Designing a helical minibinder against a Cyclobacterium RelE/ParE family toxin

An aspartate on one of the target's strands, with a phenylalanine two places along, sits at the center of the site considered here. The target is a RelE/ParE family toxin of a type II toxin-antitoxin system from Cyclobacterium, and the binder has 86 residues. All structures and binding outcomes are computed, and none has been measured.

Target sequence: MNVLVTEPANESLKEICKHYRSLAFEAYALKVRKKILEKAKSLSDNPERGQKEEMLKSLNQGHRYLLVESHFKIVYLIDEKQVIVTDIFDTHQHPKNMLKGNQ

Starting binder: MDEEYIRRLKSLVKKAAKAVEETVAGSKKGMRDLRRYLRELDELLKEFKRYIDSIKDPKRKRRLRNWYLHFVYRYMMAKYIYEELQ

Predicted complex (target, then binder):
Amino acid sequence: MNVLVTEPANESLKEICKHYRSLAFEAYALKVRKKILEKAKSLSDNPERGQKEEMLKSLNQGHRYLLVESHFKIVYLIDEKQVIVTDIFDTHQHPKNMLKGNQ
Amino acid sequence: MDEEYIRRLKSLVKKAAKAVEETVAGSKKGMRDLRRYLRELDELLKEFKRYIDSIKDPKRKRRLRNWYLHFVYRYMMAKYIYEELQ
């Protein structure tokens, strides 16, 4: 099955990598980019392996997600015979983690 | 027109994300800004959806639908956080 990483998903991945490079974590940014793209491509073999995305349930499109490094979400849907990746989201760029960083 | 919608939505999503950070940090102004940006996002996403629905060219329509789904996801993430913090 073909896996399409959409324009907005690619831009989101670039922003994630830019964020970690700006913190001087260039090696990590490269590693994460590779892991995310490899994980997305692996959906070609088993497109239904991802969990259902409850936040998009109201759109009735059947969105699913995969996690990379426990906190990067690859958000996708299956459209006919194609996997469409619509977003790549870093759940750890939430400020709540920074507020708790003294523990 | 396509790119103008994308530009406007990108701008609002960035503002909402920044307001989320400020709200989590305890800013009352951040919370008021986030509420306002969420209302603006809701309105613009409805307008964008109607614009997409009117498009005849299937390639343009599919491209913009991919952007729409992306922005809806970001909107719902910010809205979820706002609702948890109020």
């Amino acid at each position: 099955m073909n896996v399409l990483v959409t324009e907005p998903a690619n831009e989101s991945l670039k922003e994630i990598c830019k964020h970690y490079r700006s913190l001087a974590f260039e090696a990590y940014a490269l590693k994460v980019r590779k892991k995310i793209l490899e994980k997305a491509k692996s959906l070609s073999d088993n497109p239904e392996r991802g969990q259902k995305e409850e936040m998009l349930k109201s759109l009735n499109q059947g969105h699913r997600y995969l996690l990379v490094e426990s906190h990067f979400k690859i958000v996708y849907l299956i459209d006919e015979k194609q996997v469409i990746v619509t977003d790549i989201f870093d759940t750890h760029q939430h400020p709540k983690n920074m507020l708790k960083g003294n523990q | 027109m396509d790119e103008e919608y994308i530009r406007r939505l990108k701008s609002l999503v960035k503002k909402a994300a920044k307001a989320v950070e400020e709200t989590v940090a305890g800013s009352k102004k951040g919370m008021r800004d986030l509420r306002r940006y969420l209302r603006e996002l809701d309105e613009l996403l409805k307008e964008f959806k109607r614009y997409i629905d009117s498009i005849k060219d299937p390639k343009r329509k599919r491209r913009l639908r991919n952007w729409y789904l992306h922005f809806v996801y970001r909107y719902m993430m910010a809205k979820y956080i706002y609702e948890e913090l109020q």

The binder lays its third helix across target D87 and F89, while its first helix reaches target E11 and P95. Each round mutates the incumbent, the best design so far, and is compared with it.

Round 1 tests R74Y. Given this mutation, the model expects greatly diminished binding. On the third helix, binder R74 forms a salt bridge with target D87, hydrogen-bonds to S12 and the I88 backbone, and rests against F89. The tyrosine only lies against target K96, and the pose shifts, suggesting that a bulky ring fits this polar spot poorly.

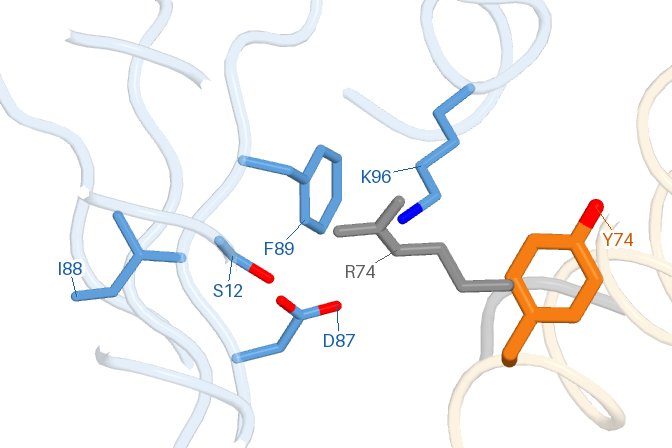
R74Y with target S12, D87, I88, F89 and K96, showing the old side chain in gray, the new one in orange and target residues in blue. Here and below, any dashes link polar atoms that lie close in one sampled model; only those that persist from model to model count as bonds in the text.

Round 2 tests E84Q, and the binder appears in the model to outbind the incumbent. Neither side chain at this position, near the end of the third helix, holds a steady target contact. Binder H70 gains a hydrogen bond to the target T86 backbone, but the link to the mutation is unclear. E84Q is carried forward.

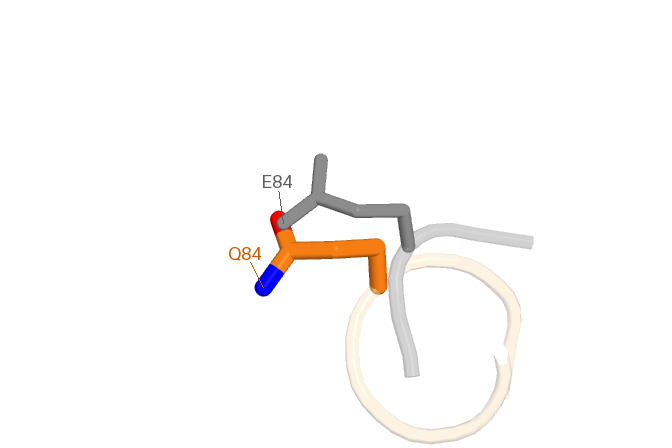
E84Q, with no target residue near enough to be drawn.

In round 3, the Y73D variant is by the model's reckoning a much weaker binder. Binder Y73, on the third helix, covers target E53, L56, V75, D87 and F89 and hydrogen-bonds to target K73. Aspartate gives up this packing and puts a negative charge beside D87, both plausible costs.

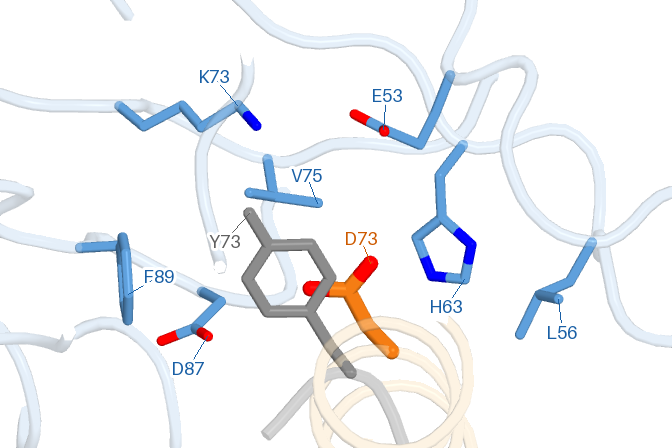
Y73D with target E53, L56, H63, K73, V75, D87 and F89.

Round 4 tests K10Y+R74M, predicted to bind far worse than the incumbent. The pair removes the salt bridges from binder K10, on the first helix, to target E11 and from binder R74 to target D87. The model finds no reliable placement for the binder, and neither mutation can be blamed alone.

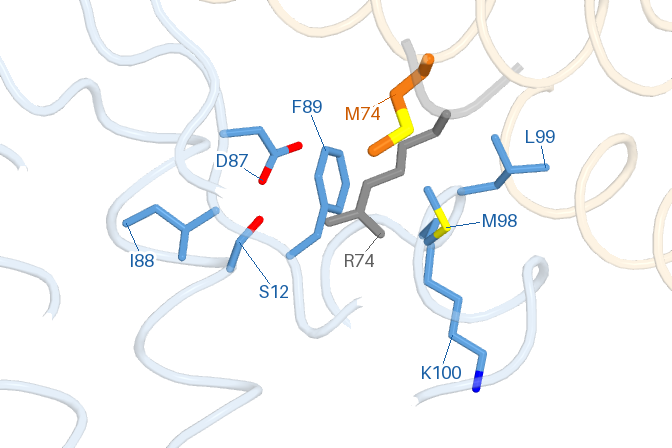
R74M with target S12, D87, I88, F89, M98, L99 and K100.

Round 5 puts W67Y+L69S on the third helix, and predicted binding stays about level. Like the tryptophan, binder Y67 lies against target E7 and P8, though its hydrogen bond goes to E11 instead of E7. Binder S69 keeps the leucine's contact with target T86 and loses H63. Both smaller side chains seem adequate, but the incumbent stays.

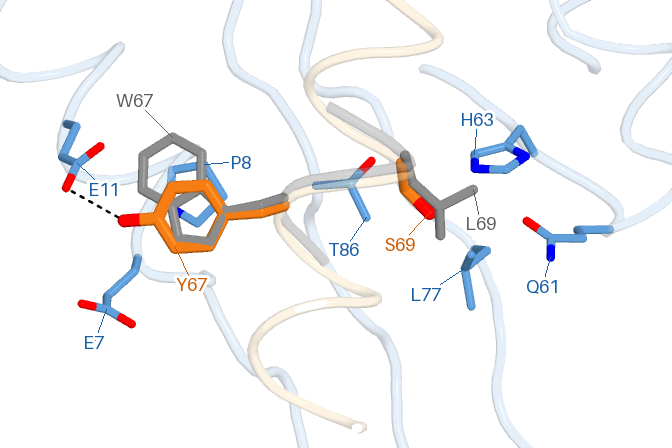
W67Y+L69S with target E7, P8, E11, Q61, H63, L77 and T86.

Given V24I+H70V in round 6, the model expects sharply diminished binding. Position 24, on the binder's first helix, trades target M98 for P95. Binder V70, on the third, touches target P8 and D87 but cannot make the histidine's hydrogen bonds to D87 and the T86 backbone. Their loss is a likely cause, although the mutations are not separated.

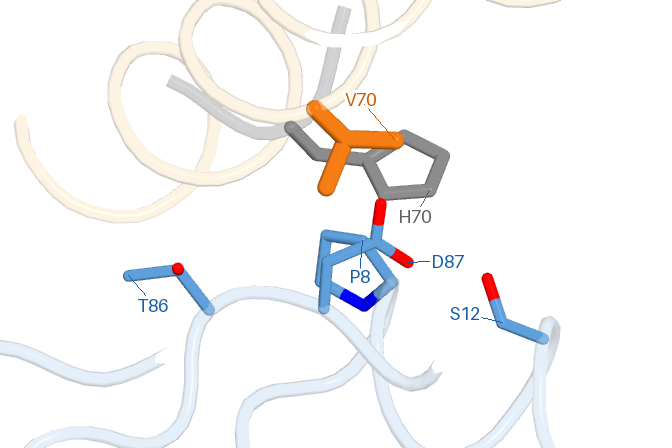
H70V with target P8, S12, T86 and D87.

With R74E+M76A in place in round 7, the modeled binder roughly matches the incumbent and is not kept. Binder E74 loses the arginine's bonds to target S12 and D87 and sets like charges side by side. Binder A76 settles against target L56 and L59, whereas the methionine only grazed M55 and S58, and binder R65 gains a salt bridge to target D79. These gains may compensate. The R74 salt bridge thus seems dispensable in some settings, so its loss alone may not explain rounds 1 and 4.

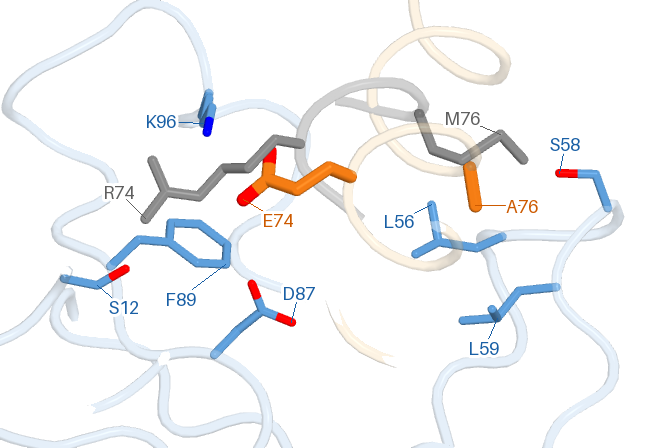
R74E+M76A with target S12, L56, S58, L59, D87, F89 and K96.

In round 8, the model reckons K10F+V20I, both on the first helix, a weaker binder. Position 20 touches target P95 either way, while binder F10 finds no steady partner to replace the salt bridge with target E11. That lost charge pairing is the more visible explanation, though it is not tested alone.

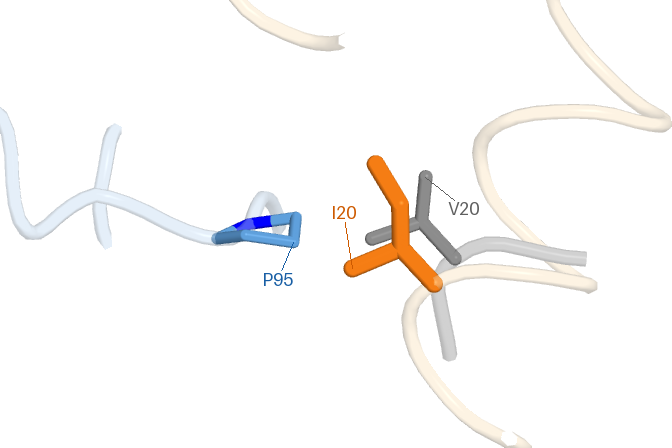
V20I with target P95.

In round 9, the I81E variant is predicted to bind much as the incumbent does. Binder I81, late in the third helix, lies against target P95 and L99, and glutamate makes no lasting contact. This peripheral packing apparently contributes little, and the incumbent stands.

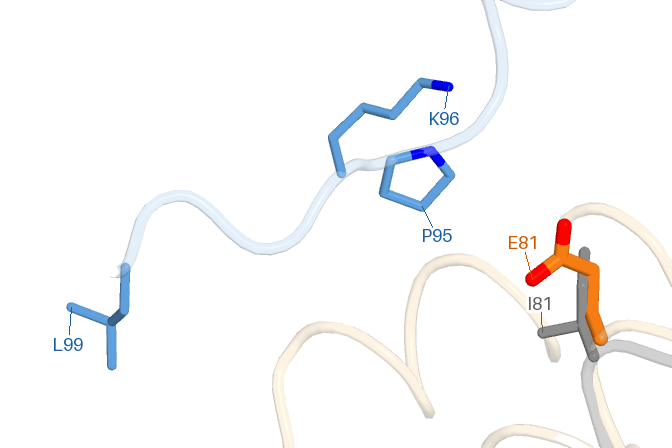
I81E with target P95, K96 and L99.

Round 10 puts E21I on the first helix, with predicted binding essentially flat. The glutamate brushes target M98, and isoleucine sits against P95. Extra hydrophobic contact with this loop brings no evident benefit, and the mutation is dropped.

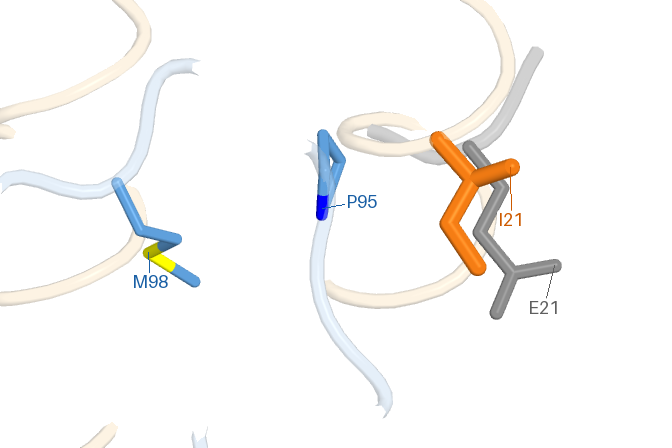
E21I with target P95 and M98.

Given V72P+Y73W in round 11, the model expects much poorer binding. Binder P72 keeps little of the valine's contact with target L59. Binder W73 still covers target L56, V75, D87 and F89, but loses E53 and the hydrogen bond to target K73. Proline may distort the third helix, or the larger ring may fit badly, and this pair cannot distinguish the two.

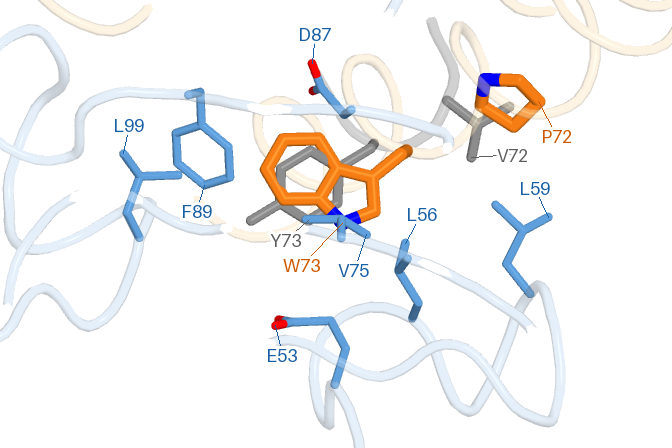
V72P+Y73W with target E53, L56, L59, V75, D87, F89 and L99.

With W67Y alone in round 12, the binder appears in the model to equal the incumbent. Tyrosine preserves the packing against target E7, P8 and E11 and the hydrogen bond to E7, and adds one to E11. Either aromatic residue seems to serve, and the tryptophan stays.

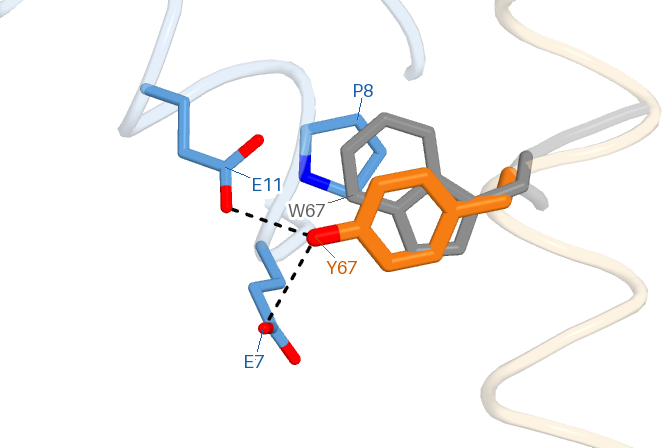
W67Y with target E7, P8 and E11.

In round 13, H70R is by the model's reckoning a far weaker binder. The histidine's contact with target P8 and its hydrogen bonds to T86 and D87 vanish, and the binder adopts a different pose in which arginine has no steady partner. Together with round 6, this suggests that the spot calls for a compact hydrogen-bonding ring, and that a charge opposite to D87 is not enough.

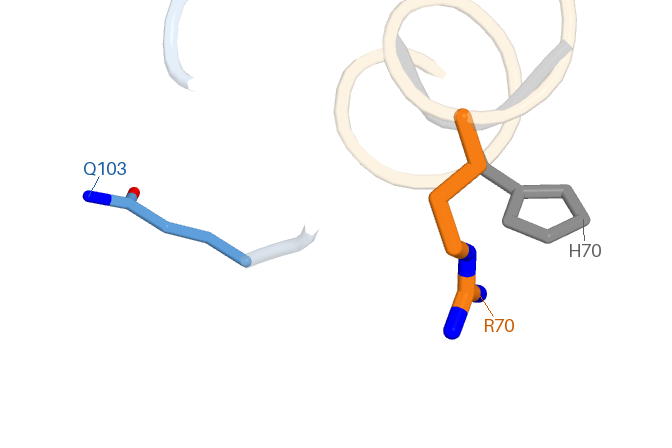
H70R with target Q103, the old binder laid onto the new pose.

In round 14, the Y80N variant is predicted to bind worse than the incumbent. Neither residue at this third-helix position holds a steady target contact, so the contacts do not explain the result. Asparagine's low helix propensity is one possibility.

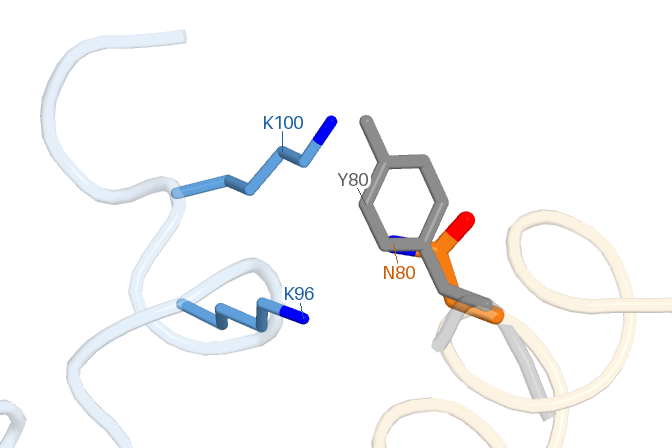
Y80N with target K96 and K100.

Round 15 puts N66Y+I81T on the third helix, and predicted binding rises. Binder N66 touches only target T6, whereas tyrosine spreads over L4, T6 and I84. Position 81 exchanges target P95 and L99 for M98. Covering hydrophobic strand residues with a ring is a plausible gain, though neither mutation is isolated. Both are carried forward.

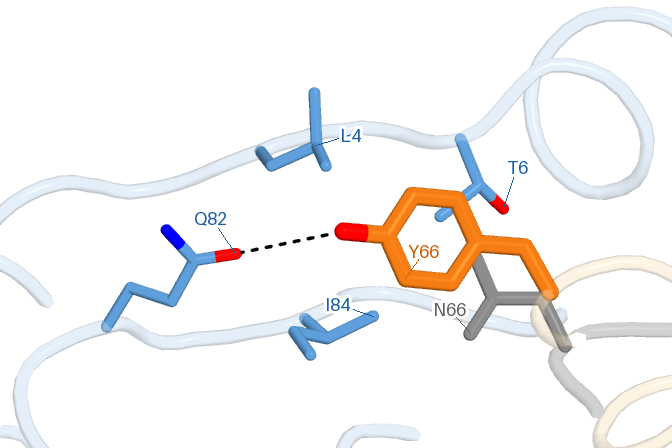
N66Y with target L4, T6, Q82 and I84.

Given Y73F+M77V in round 16, the model expects improved binding. Binder F73 loses the hydrogen bond that tyrosine makes to target E53 in the incumbent, yet keeps the packing against E53, L56, V75, D87 and F89. Binder V77, a helical turn along, retains target M55 and trades M98 for F89. The pair may suit this largely hydrophobic patch better, with the hydroxyl unnecessary. Both mutations join the incumbent.

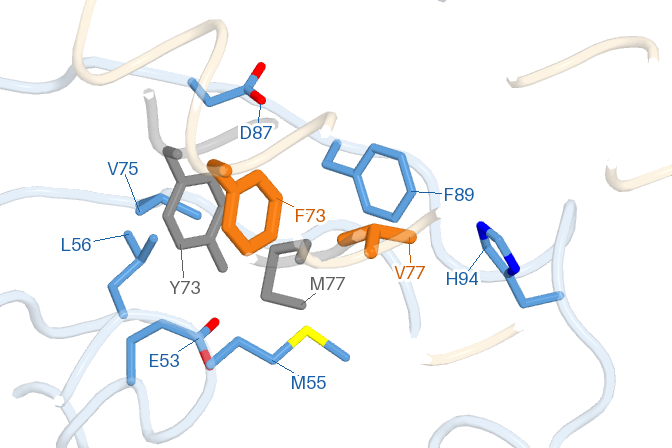
Y73F+M77V with target E53, M55, L56, V75, D87, F89 and H94.

With F73S+Y80R in place in round 17, the modeled binder falls far short of the incumbent. Binder S73 reaches only target L56, and neighboring binder residues lose packing against target T86, D87 and F89. Position 80 touches target M55 before and after. Loss of the ring is the likelier cause, consistent with Y73D.

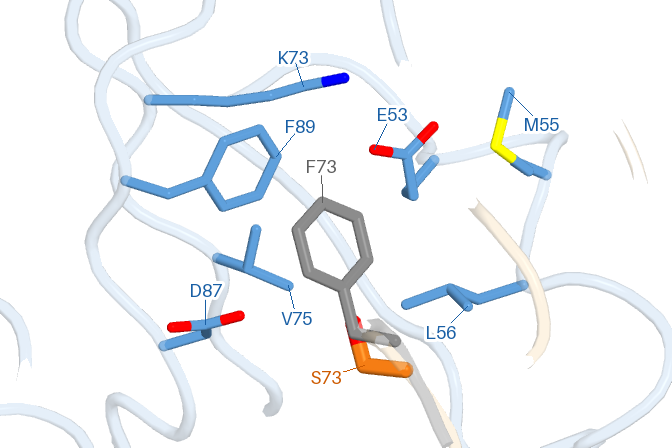
F73S with target E53, M55, L56, K73, V75, D87 and F89.

In round 18, the model reckons the L69S variant about as good a binder as the incumbent. Serine keeps the contact with target T86 and adds a hydrogen bond to H63. Elsewhere, gains and losses may cancel: binder Y66 bonds to target D79 but leaves L4, and binder R65 releases target Q61 and D79. The leucine stays.

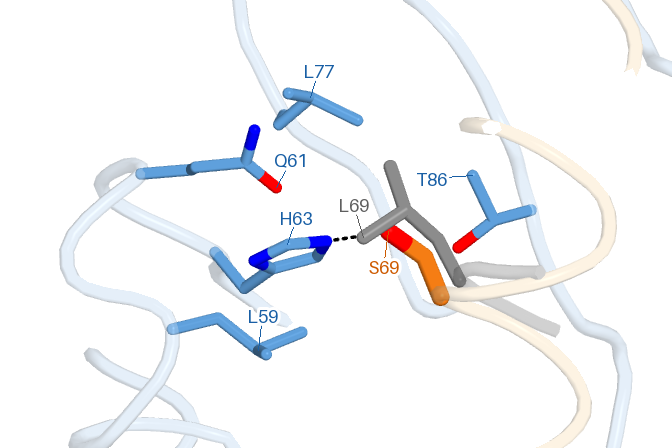
L69S with target L59, Q61, H63, L77 and T86.

The best design overall is that of round 16, carrying N66Y+Y73F+M77V+I81T+E84Q. It is predicted to bind far better than the starting binder, with a confidently modeled interface.

Final binder: MDEEYIRRLKSLVKKAAKAVEETVAGSKKGMRDLRRYLRELDELLKEFKRYIDSIKDPKRKRRLRYWYLHFVFRYMVAKYTYEQLQ

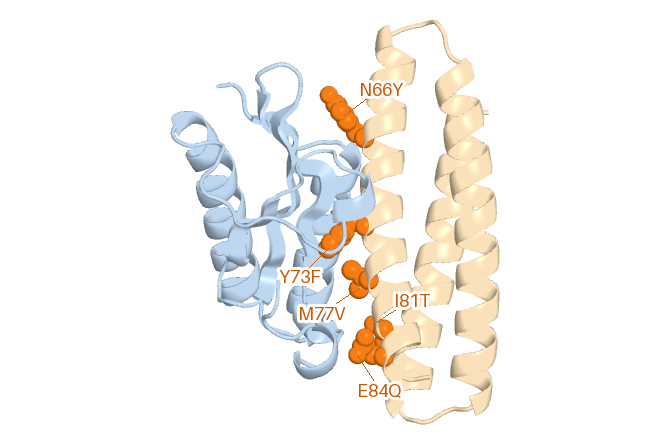
The final complex, with the target in pale blue, the binder in pale orange and side chains that differ from the start as orange spheres.

The predictions favor a binder whose third helix carries the interface. Its core is histidine at 70, hydrogen-bonding to target D87 and the T86 backbone, and a phenylalanine or tyrosine ring at 73 over target L56, V75 and F89. The best combination pairs F73 with valine at 77, against target M55 and F89, and has tyrosine at 66 over target L4, T6 and I84. Binder position 67 takes tryptophan or tyrosine beside target P8. Binder K10, R63, R65 and R74 complement target E11, E7, D79 and D87 respectively, although R74 can give way to glutamate alongside M76A. Glutamine is favored over glutamate at binder position 84, while positions 21, 69 and 81 tolerate the changes tried.

The predictions argue against replacing binder H70, or placing a small polar or acidic residue at 73, tyrosine at 74 or asparagine at 80. On the weaker evidence of paired mutations, they also discourage removing binder K10 and combining proline at 72 with tryptophan at 73.